Designing a minibinder against ribosome-recycling factor

The target, ribosome-recycling factor: MEKVEMILMESEEKMEKTLSVLKSEYLMIRVGRANPHVLDKVSVDFYGQMTPINQTSNISVQDGKCLVIAPWDKGLLKNIEKAILGSNVGITPTNDGNVIRLVFPDLTEERRIEISKQVRKMAEEGKVAVRNIRRDTLDTLKKMKTAKEITEDEYTDFEKEVNDTTQRSVESVDKLQAEKEKEVMTV

The starting binder, 69 residues long: SLSPEGRERIIRARIRGYFLRAARHPNPVVAAIAKRLVEEGNFTEPAAIAFARWADRRLARLRRKGLIQ

Backbone model:
């Protein structure tokens, strides 16, 4: 009994992990809005140690389109500017002697279409992963039925529960996709 | 303001507390599954969400059968 319950709970956990990964990947897709996380991999030499700039600076968002990087030590400004220029952020920083500003440009229509296709592909891959989890779970339960560890009636009930959980997870993927597509289309 | 590491540590501690309380649940299957999660150290949001939904389904079934309130 506990064996089947653990199988069912683990199946749902794997589906939730798939959703969590998709959500994280969507957060990394730049859509013309300021996102402090684009700076997570950017580091600067801070007194001899390569230090993430979020640990040497206050990073804030202005008007949804501008990241403002205010280092504790203004002597770091040129180093931060250079680190950002050498990074994959792809935005030319401005340095006013007090802060570094990153202005996120609006998406072109061509880029917007490309991002929409990426968002759709990622959602489809998430749904495939969810359906594979369903298949593997049902295969395990079917083997247990054949081995007489569960009855036919119990298998039917568990199959319905797995299918319902799968459907809810697919609907959650659709919701994440729709939210991201709306963000891409909203300028 | 909390760092990403500090926020993760708080969330992990809250999930651990949740599973420890669930390990004392009157329903022995719910308690056993929670104890397994504590033993494994699986204090992640996906695990907490899956456990909560699974447990809710089991308790709802018992209520429909009149076995608990």
């Amino acid at each position: 009994m506990e064996k089947v319950e653990m199988i069912l709970m683990e199946s749902e956990e794997k589906m939730e992990k798939t959703l969590s990964v998709l959500k994280s990947e969507y957060l990394m897709i730049r859509v013309g809005r300021a996102n402090p996380h684009v700076l997570d991999k950017v580091s600067v030499d801070f007194y001899g140690q390569m230090t993430p700039i979020n640990q040497t600076s206050n990073i804030s968002v202005q008007d949804g389109k501008c990241l403002v990087i205010a280092p504790w030590d203004k002597g770091l400004l040129k180093n931060i500017e250079k680190a950002i220029l050498g990074s994959n952020v792809g935005i030319t920083p401005t340095n006013d002697g007090n802060v570094i500003r990153l202005v996120f440009p609006d998406l072109t229509e061509e880029r917007r279409i490309e991002i929409s296709k990426q968002v759709r592909k990622m959602a489809e891959e998430g749904k495939v992963a969810v359906r594979n989890i369903r298949r593997d779970t049902l295969d395990t339960l079917k083997k247990m039925k054949t081995a007489k560890e569960i009855t036919e009636d119990e298998y039917t009930d568990f199959e319905k529960e797995v299918n319902d959980t799968t459907q809810r997870s697919v609907e959650s993927v659709d919701k994440l996709q729709a939210e991201k597509e709306k963000e891409v289309m909203t300028v | 303001s909390l760092s990403p590491e500090g926020r993760e540590r708080i969330i992990r501690a809250r999930i651990r507390g949740y599973f420890l309380r669930a390990a004392r649940h009157p329903n022995p299957v719910v308690a056993a599954i929670a104890k397994r999660l504590v033993e494994e150290g699986n204090f992640t949001e996906p695990a907490a969400i899956a456990f909560a939904r699974w447990a809710d389904r089991r308790l709802a079934r018992l209520r429909r059968k009149g076995l608990i309130q």

The site lies mainly along one target helix, from Glu2 to Ser20, where Met6 and Met9 sit among many glutamates. Glu161 and Arg168 on another target helix border this stretch, and the binder faces it with its second and third helices. All structures and binding effects described here are computed predictions, and none has been measured. Each candidate makes one change to the template, meaning the best design so far, and is compared with it.

Problem: V29I lengthens a branched side chain in the binder's second helix. How does this candidate compare with the starting design?

Solution: It is predicted to bind more weakly, so Val29 stays. Valine rests against the target's Glu5, and isoleucine does the same. The added carbon finds no new partner, but the contacts do not explain why it is a setback.

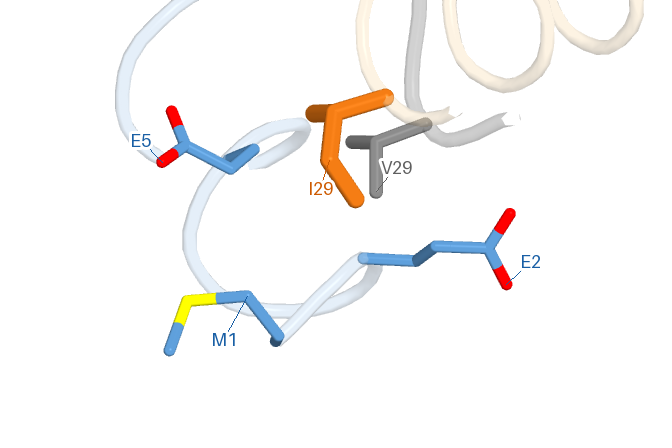
The V29I change near target Met1, Glu2 and Glu5, with the old side chain in gray, the new one in orange and target residues in blue. The close-ups each come from a single predicted structure, whose polar contacts are dashed; the text follows the consensus of the predictions, so the two can differ.

Problem: I49K puts a positive charge in the binder's third helix. What follows?

Solution: Weaker binding is predicted, and the template keeps Ile49. Both side chains lie against the target's Glu16, but lysine forms no salt bridge with it. A flexible lysine may simply offer a poorer packing surface than isoleucine, with no charge pairing to compensate.

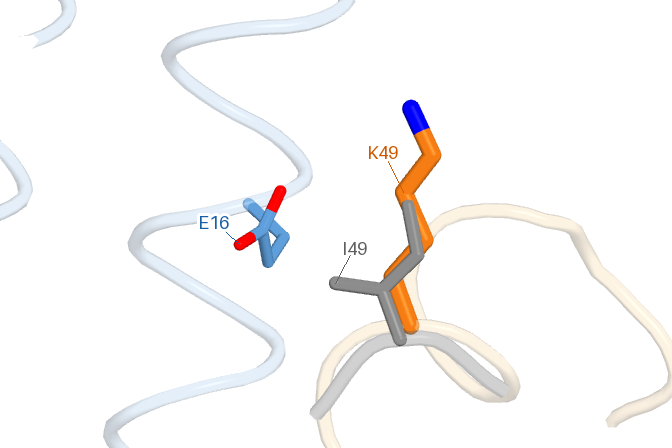
The I49K change beside target Glu16.

Problem: E40R reverses a charge in the binder's second helix. What is the effect?

Solution: This candidate is predicted to bind far more tightly and becomes the template. The binder's Glu40 sits close to the like charge of target Glu10, whereas Arg40 forms salt bridges with target Glu10 and Glu13. Turning repulsion into attraction probably accounts for much of the gain. Nearby, binder Ile33 picks up contact with target Glu2 and binder Leu37 with target Met6, although binder Asn42 loses its hydrogen bond to target Glu13.

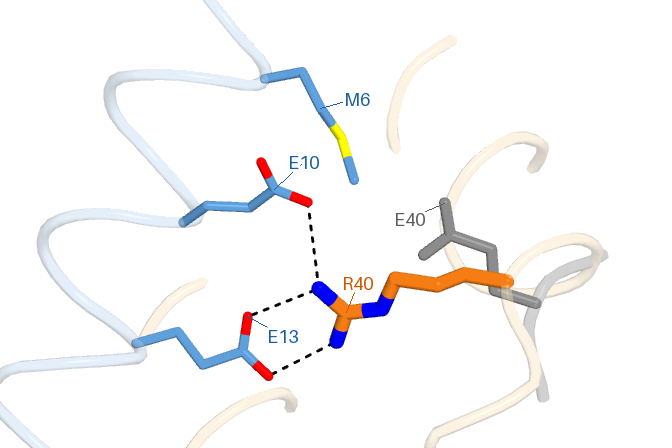
The E40R change with target Met6, Glu10 and Glu13.

Problem: E5D shortens the binder's own Glu5, in its first helix. Does it matter?

Solution: Predicted binding is about the same, and the change is not kept. Neither glutamate nor aspartate makes a lasting contact with the target from here. A backbone hydrogen bond from binder Leu2 to target Gln55 disappears, which suggests that this bond contributes little.

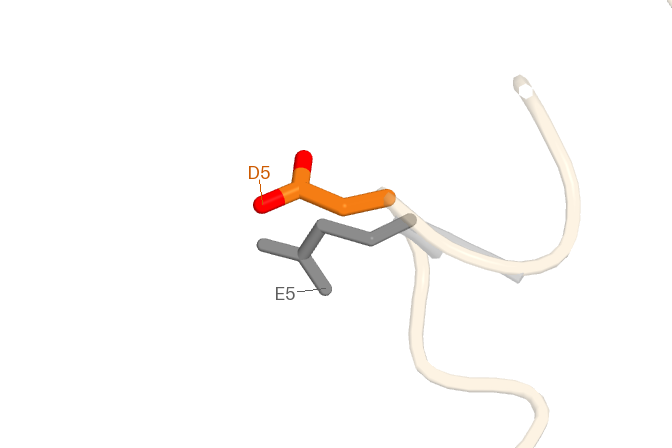
The E5D change, with the old binder laid onto the new pose and no target residue near enough to draw.

Problem: A50K replaces a methyl group in the binder's third helix with a long, positive side chain. How does the candidate fare?

Solution: It is predicted to bind far more weakly, so Ala50 remains. Alanine sits against the target's Glu12 and Glu13, and with lysine the binder can no longer be placed reliably on the target. Although the charges look complementary, the likely problem is that the helices approach too closely here to admit a long side chain.

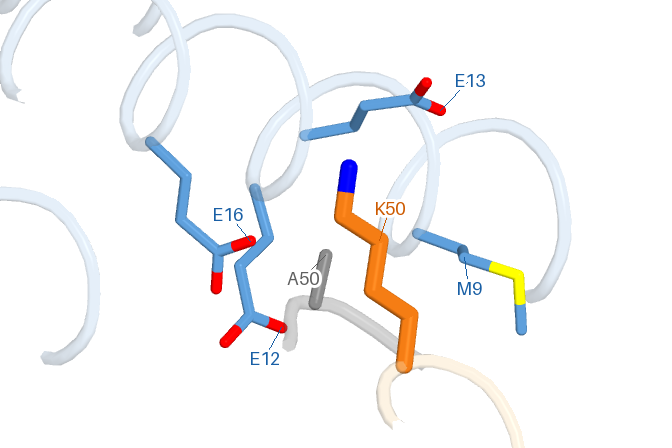
The A50K change among target Met9, Glu12, Glu13 and Glu16.

Problem: I33W brings a large aromatic ring into the binder's second helix. What happens?

Solution: Much weaker binding is predicted, and Ile33 is retained. Isoleucine touches the target's Glu2, Glu5 and Met6, while tryptophan shifts toward Met6 and Met9. Binder Ala32 parts from target Glu2, binder Leu37 from target Met6, and binder Leu2 from target Gln55, though binder Asn42 regains its hydrogen bond to target Glu13. Methionine is often a good partner for an aromatic ring, but here the bulk seems to upset the surrounding fit.

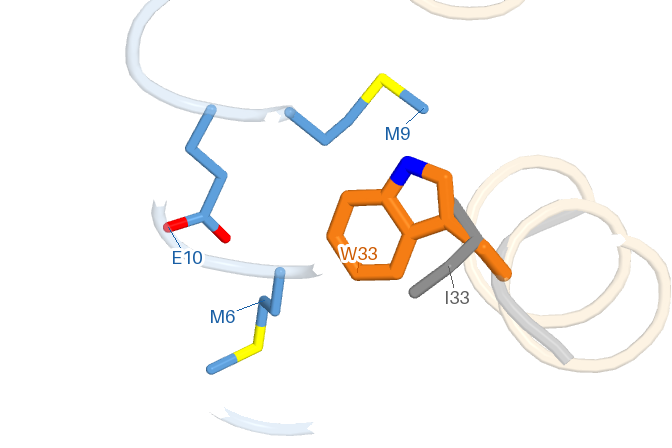
The I33W change near target Met6, Met9 and Glu10, with the old binder laid onto the new pose.

Problem: I49P places proline in the binder's third helix. What is the result?

Solution: The candidate is predicted to bind far more weakly and is set aside. Proline does not maintain isoleucine's contact with target Glu16. Farther along, binder Arg57 loses its packing and salt bridge with target Glu161, and the bond from binder Leu2 to target Gln55 goes too, while binder Trp54 gains contact with target Leu8. Proline lacks the backbone amide hydrogen that a helix uses, so these distant effects may reflect a distorted helix.

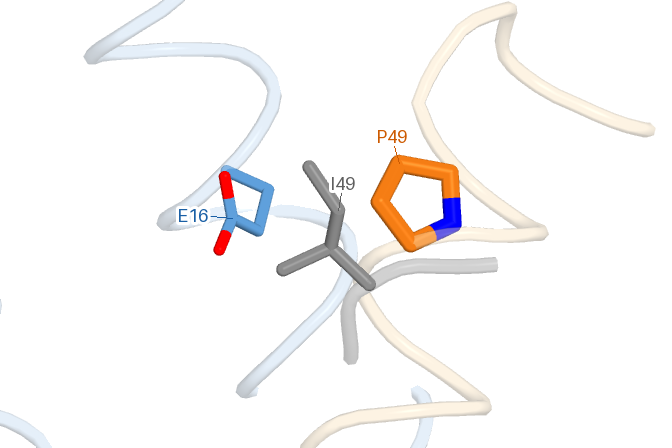
The I49P change next to target Glu16.

Problem: F51V trades a ring in the binder's third helix for a small, branched side chain. How does it compare?

Solution: Predicted binding is far weaker, so the template keeps Phe51. Phenylalanine lies against the target's Met9, and the valine candidate has no dependable bound arrangement to inspect. Valine may leave a gap at the interface or within the binder, and it is also less comfortable in a helix.

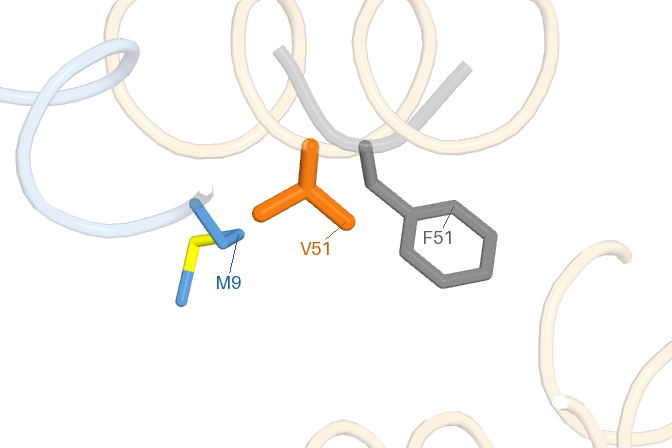
The F51V change beside target Met9.

Problem: A50E introduces a negative charge into the binder's third helix. What does this do?

Solution: The candidate is predicted to bind much more weakly, and Ala50 again stays. Alanine's close fit against target Glu12 and Glu13 gives way to a complex too uncertain to interpret. Repulsion may contribute, but since lysine also does badly, size or the burial of any charge is the likelier shared cause.

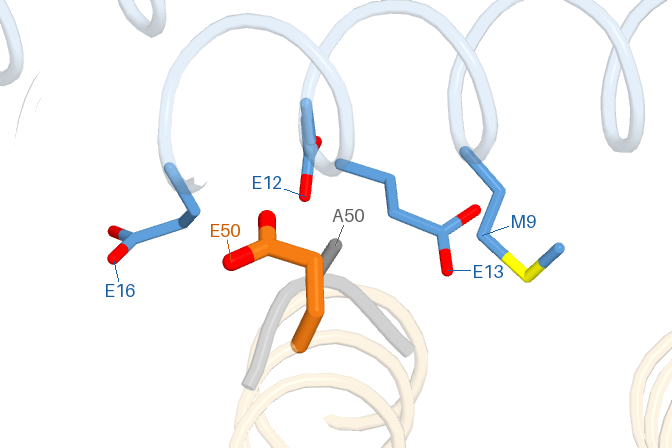
The A50E change among target Met9, Glu12, Glu13 and Glu16.

Problem: R40L swaps a charged side chain in the binder's second helix for a hydrophobic one. Which way does the prediction go?

Solution: It points to far weaker binding, and Arg40 is kept. The salt bridges to target Glu10 and Glu13 vanish, and leucine only grazes target Met6. Binder Ile33 and Arg36 also lose their hold on target Glu2. New contacts from binder Val29, Asn42 and Arg61 to target Glu5, Glu13 and Glu161, respectively, do not make up for this. Leucine avoids the original repulsion just as arginine does, so arginine's charge pairing appears to be valuable in itself.

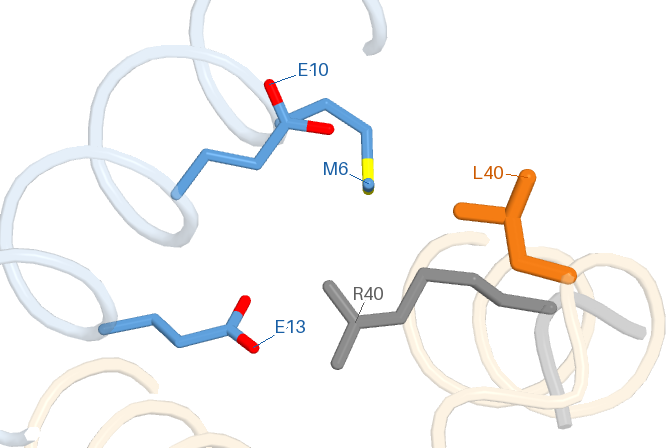
The R40L change with target Met6, Glu10 and Glu13.

Problem: R58Y exchanges a positive side chain in the binder's third helix for an aromatic one. What is the outcome?

Solution: This candidate is predicted to bind more tightly, and Tyr58 joins Arg40 in the template. Arg58 packs against target Glu5 and forms salt bridges with it and target Glu161. Tyrosine keeps only the packing, but binder Arg61 now pairs with target Glu5. Binder Val29 also settles against target Glu2 and Glu5, while binder Ile33 loses touch with target Glu2 and binder Leu37 with target Met6. One reading is that the ring supplies a firmer surface while a neighboring arginine takes over the charge pairing.

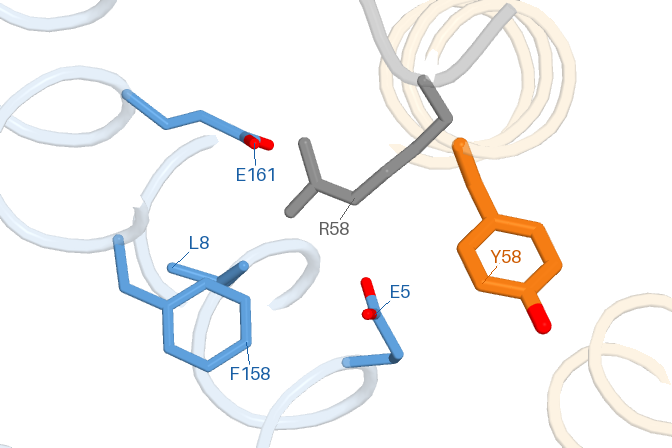
The R58Y change near target Glu5, Leu8, Phe158 and Glu161.

Problem: F51M puts a flexible, sulfur-containing side chain in the binder's third helix. How does it fare?

Solution: Predicted binding is essentially unchanged, and Phe51 stays. Methionine only brushes target Met9, against which phenylalanine packs more fully. Set beside the valine result, this suggests that a sizable, helix-friendly hydrophobic residue matters more here than the ring or its exact contact.

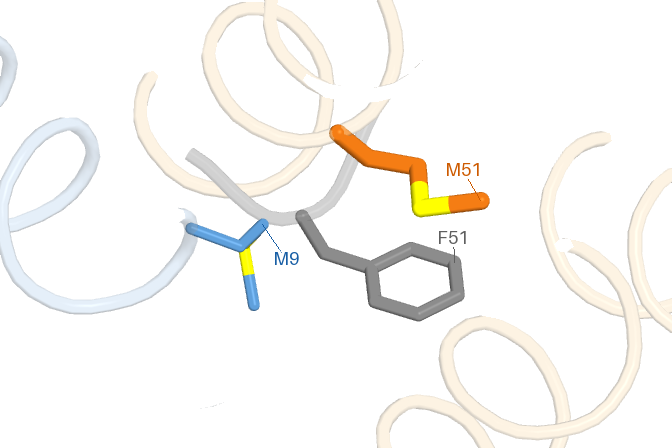
The F51M change beside target Met9.

Problem: R36K exchanges one positive residue for another in the binder's second helix. Is there a difference?

Solution: Little difference in binding is predicted, so the template keeps Arg36. Both residues lie against the target's Met6. Each has a long hydrocarbon stem, which probably serves that contact whichever charged group sits at the tip.

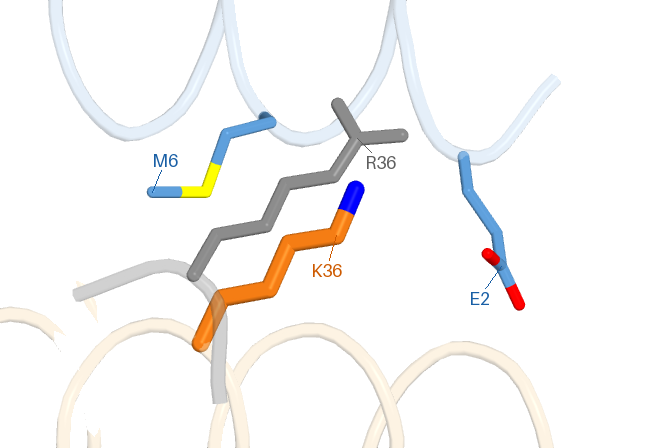
The R36K change near target Glu2 and Met6.

Problem: S1M enlarges the binder's first residue. What comes of it?

Solution: The candidate is predicted to bind about as tightly as the template and is not adopted. Serine, in the terminal loop, makes only glancing contact with target Gln49, Thr51 and Gln55, and methionine finds no consistent partner. This end of the binder seems to add little.

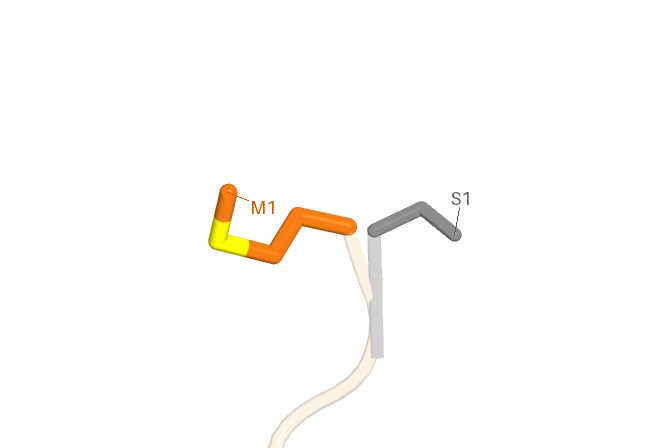
The S1M change, with the old binder laid onto the new pose and no target residue within drawing range.

Problem: A32S adds a hydroxyl group in the binder's second helix. How does the prediction respond?

Solution: Computed binding stays about level, and Ala32 remains. Alanine rests against target Glu2, while serine forms a hydrogen bond with it. At the edge of an interface such a bond competes with water, which may explain why it brings no clear gain.

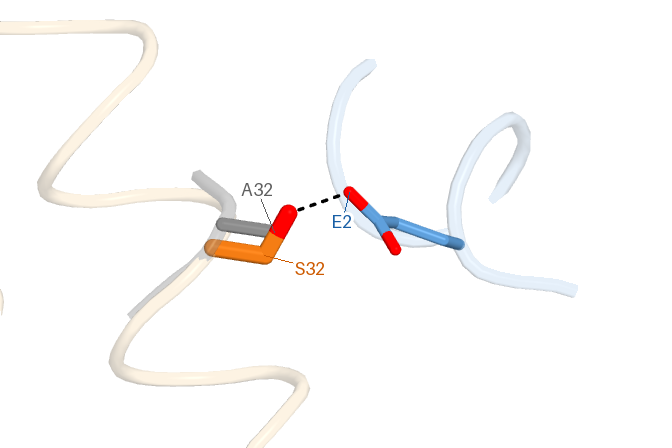
The A32S change beside target Glu2.

Problem: P46I replaces the proline near the start of the binder's third helix. What is the effect?

Solution: Predicted binding is much the same, so Pro46 is retained. Proline contacts target Glu16 and Lys17, and isoleucine extends this to Glu13 and Ser20. Binder Ile33, Leu37 and Arg57 gain contact with target Met9, Met6 and Arg168, respectively, but binder Val29, Ala47 and Phe51 lose theirs with target Glu2, Glu13 and Met9. The gains and losses appear to cancel.

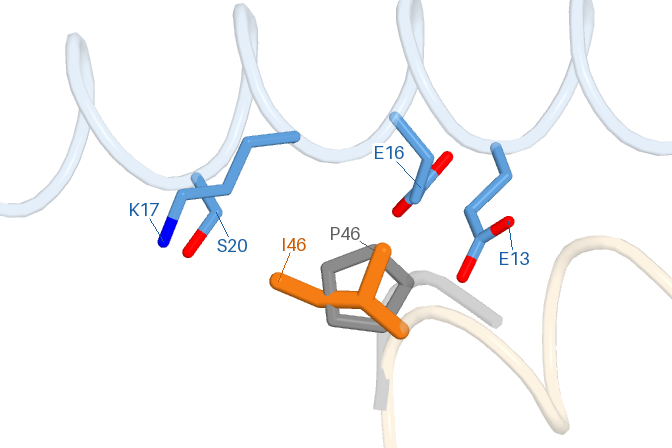
The P46I change with target Glu13, Glu16, Lys17 and Ser20.

The best design carries E40R+R58Y. It is predicted to bind far more tightly than the starting binder, and its interface is modelled with confidence.

Its sequence is: SLSPEGRERIIRARIRGYFLRAARHPNPVVAAIAKRLVERGNFTEPAAIAFARWADRYLARLRRKGLIQ

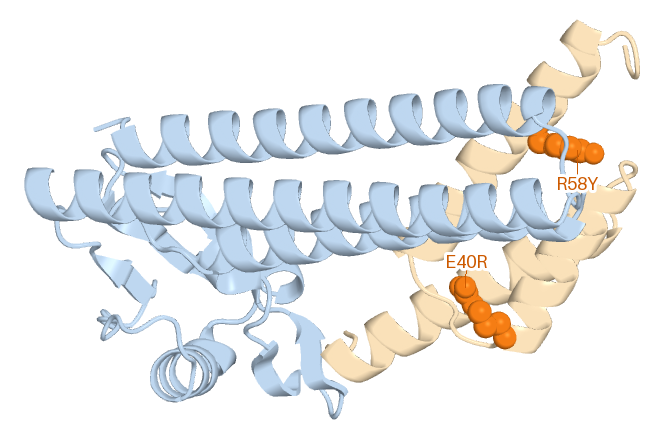
The whole final complex, with the target in pale blue, the binder in pale orange and the side chains changed by E40R+R58Y as orange spheres.

Against this target, the predictions favor well-placed positive charges around a closely fitted hydrophobic center. The clearest charge preference is for arginine at binder position 40, facing target Glu10 and Glu13. In the final model, binder Arg53 also pairs with target Glu16, binder Arg57 with target Glu12 and Glu161, and binder Arg61 with target Glu5 and Glu161. Positive charge is not favored everywhere, however: tyrosine does better than arginine at position 58, and isoleucine better than lysine at 49.

In the center, binder Ile33, Leu37, Phe51 and Trp54 cover the target's Met6 and Met9, with Trp54 also hydrogen bonding to target Glu5. The predictions favor a small alanine at binder position 50, a moderately sized isoleucine at 33, valine over isoleucine at 29, and phenylalanine or methionine at 51. They are largely indifferent to the changes tried at binder positions 1, 5, 32, 36 and 46. They weigh most heavily against glutamate or leucine at 40, long charged side chains at 50, tryptophan at 33, valine at 51 and proline at 49.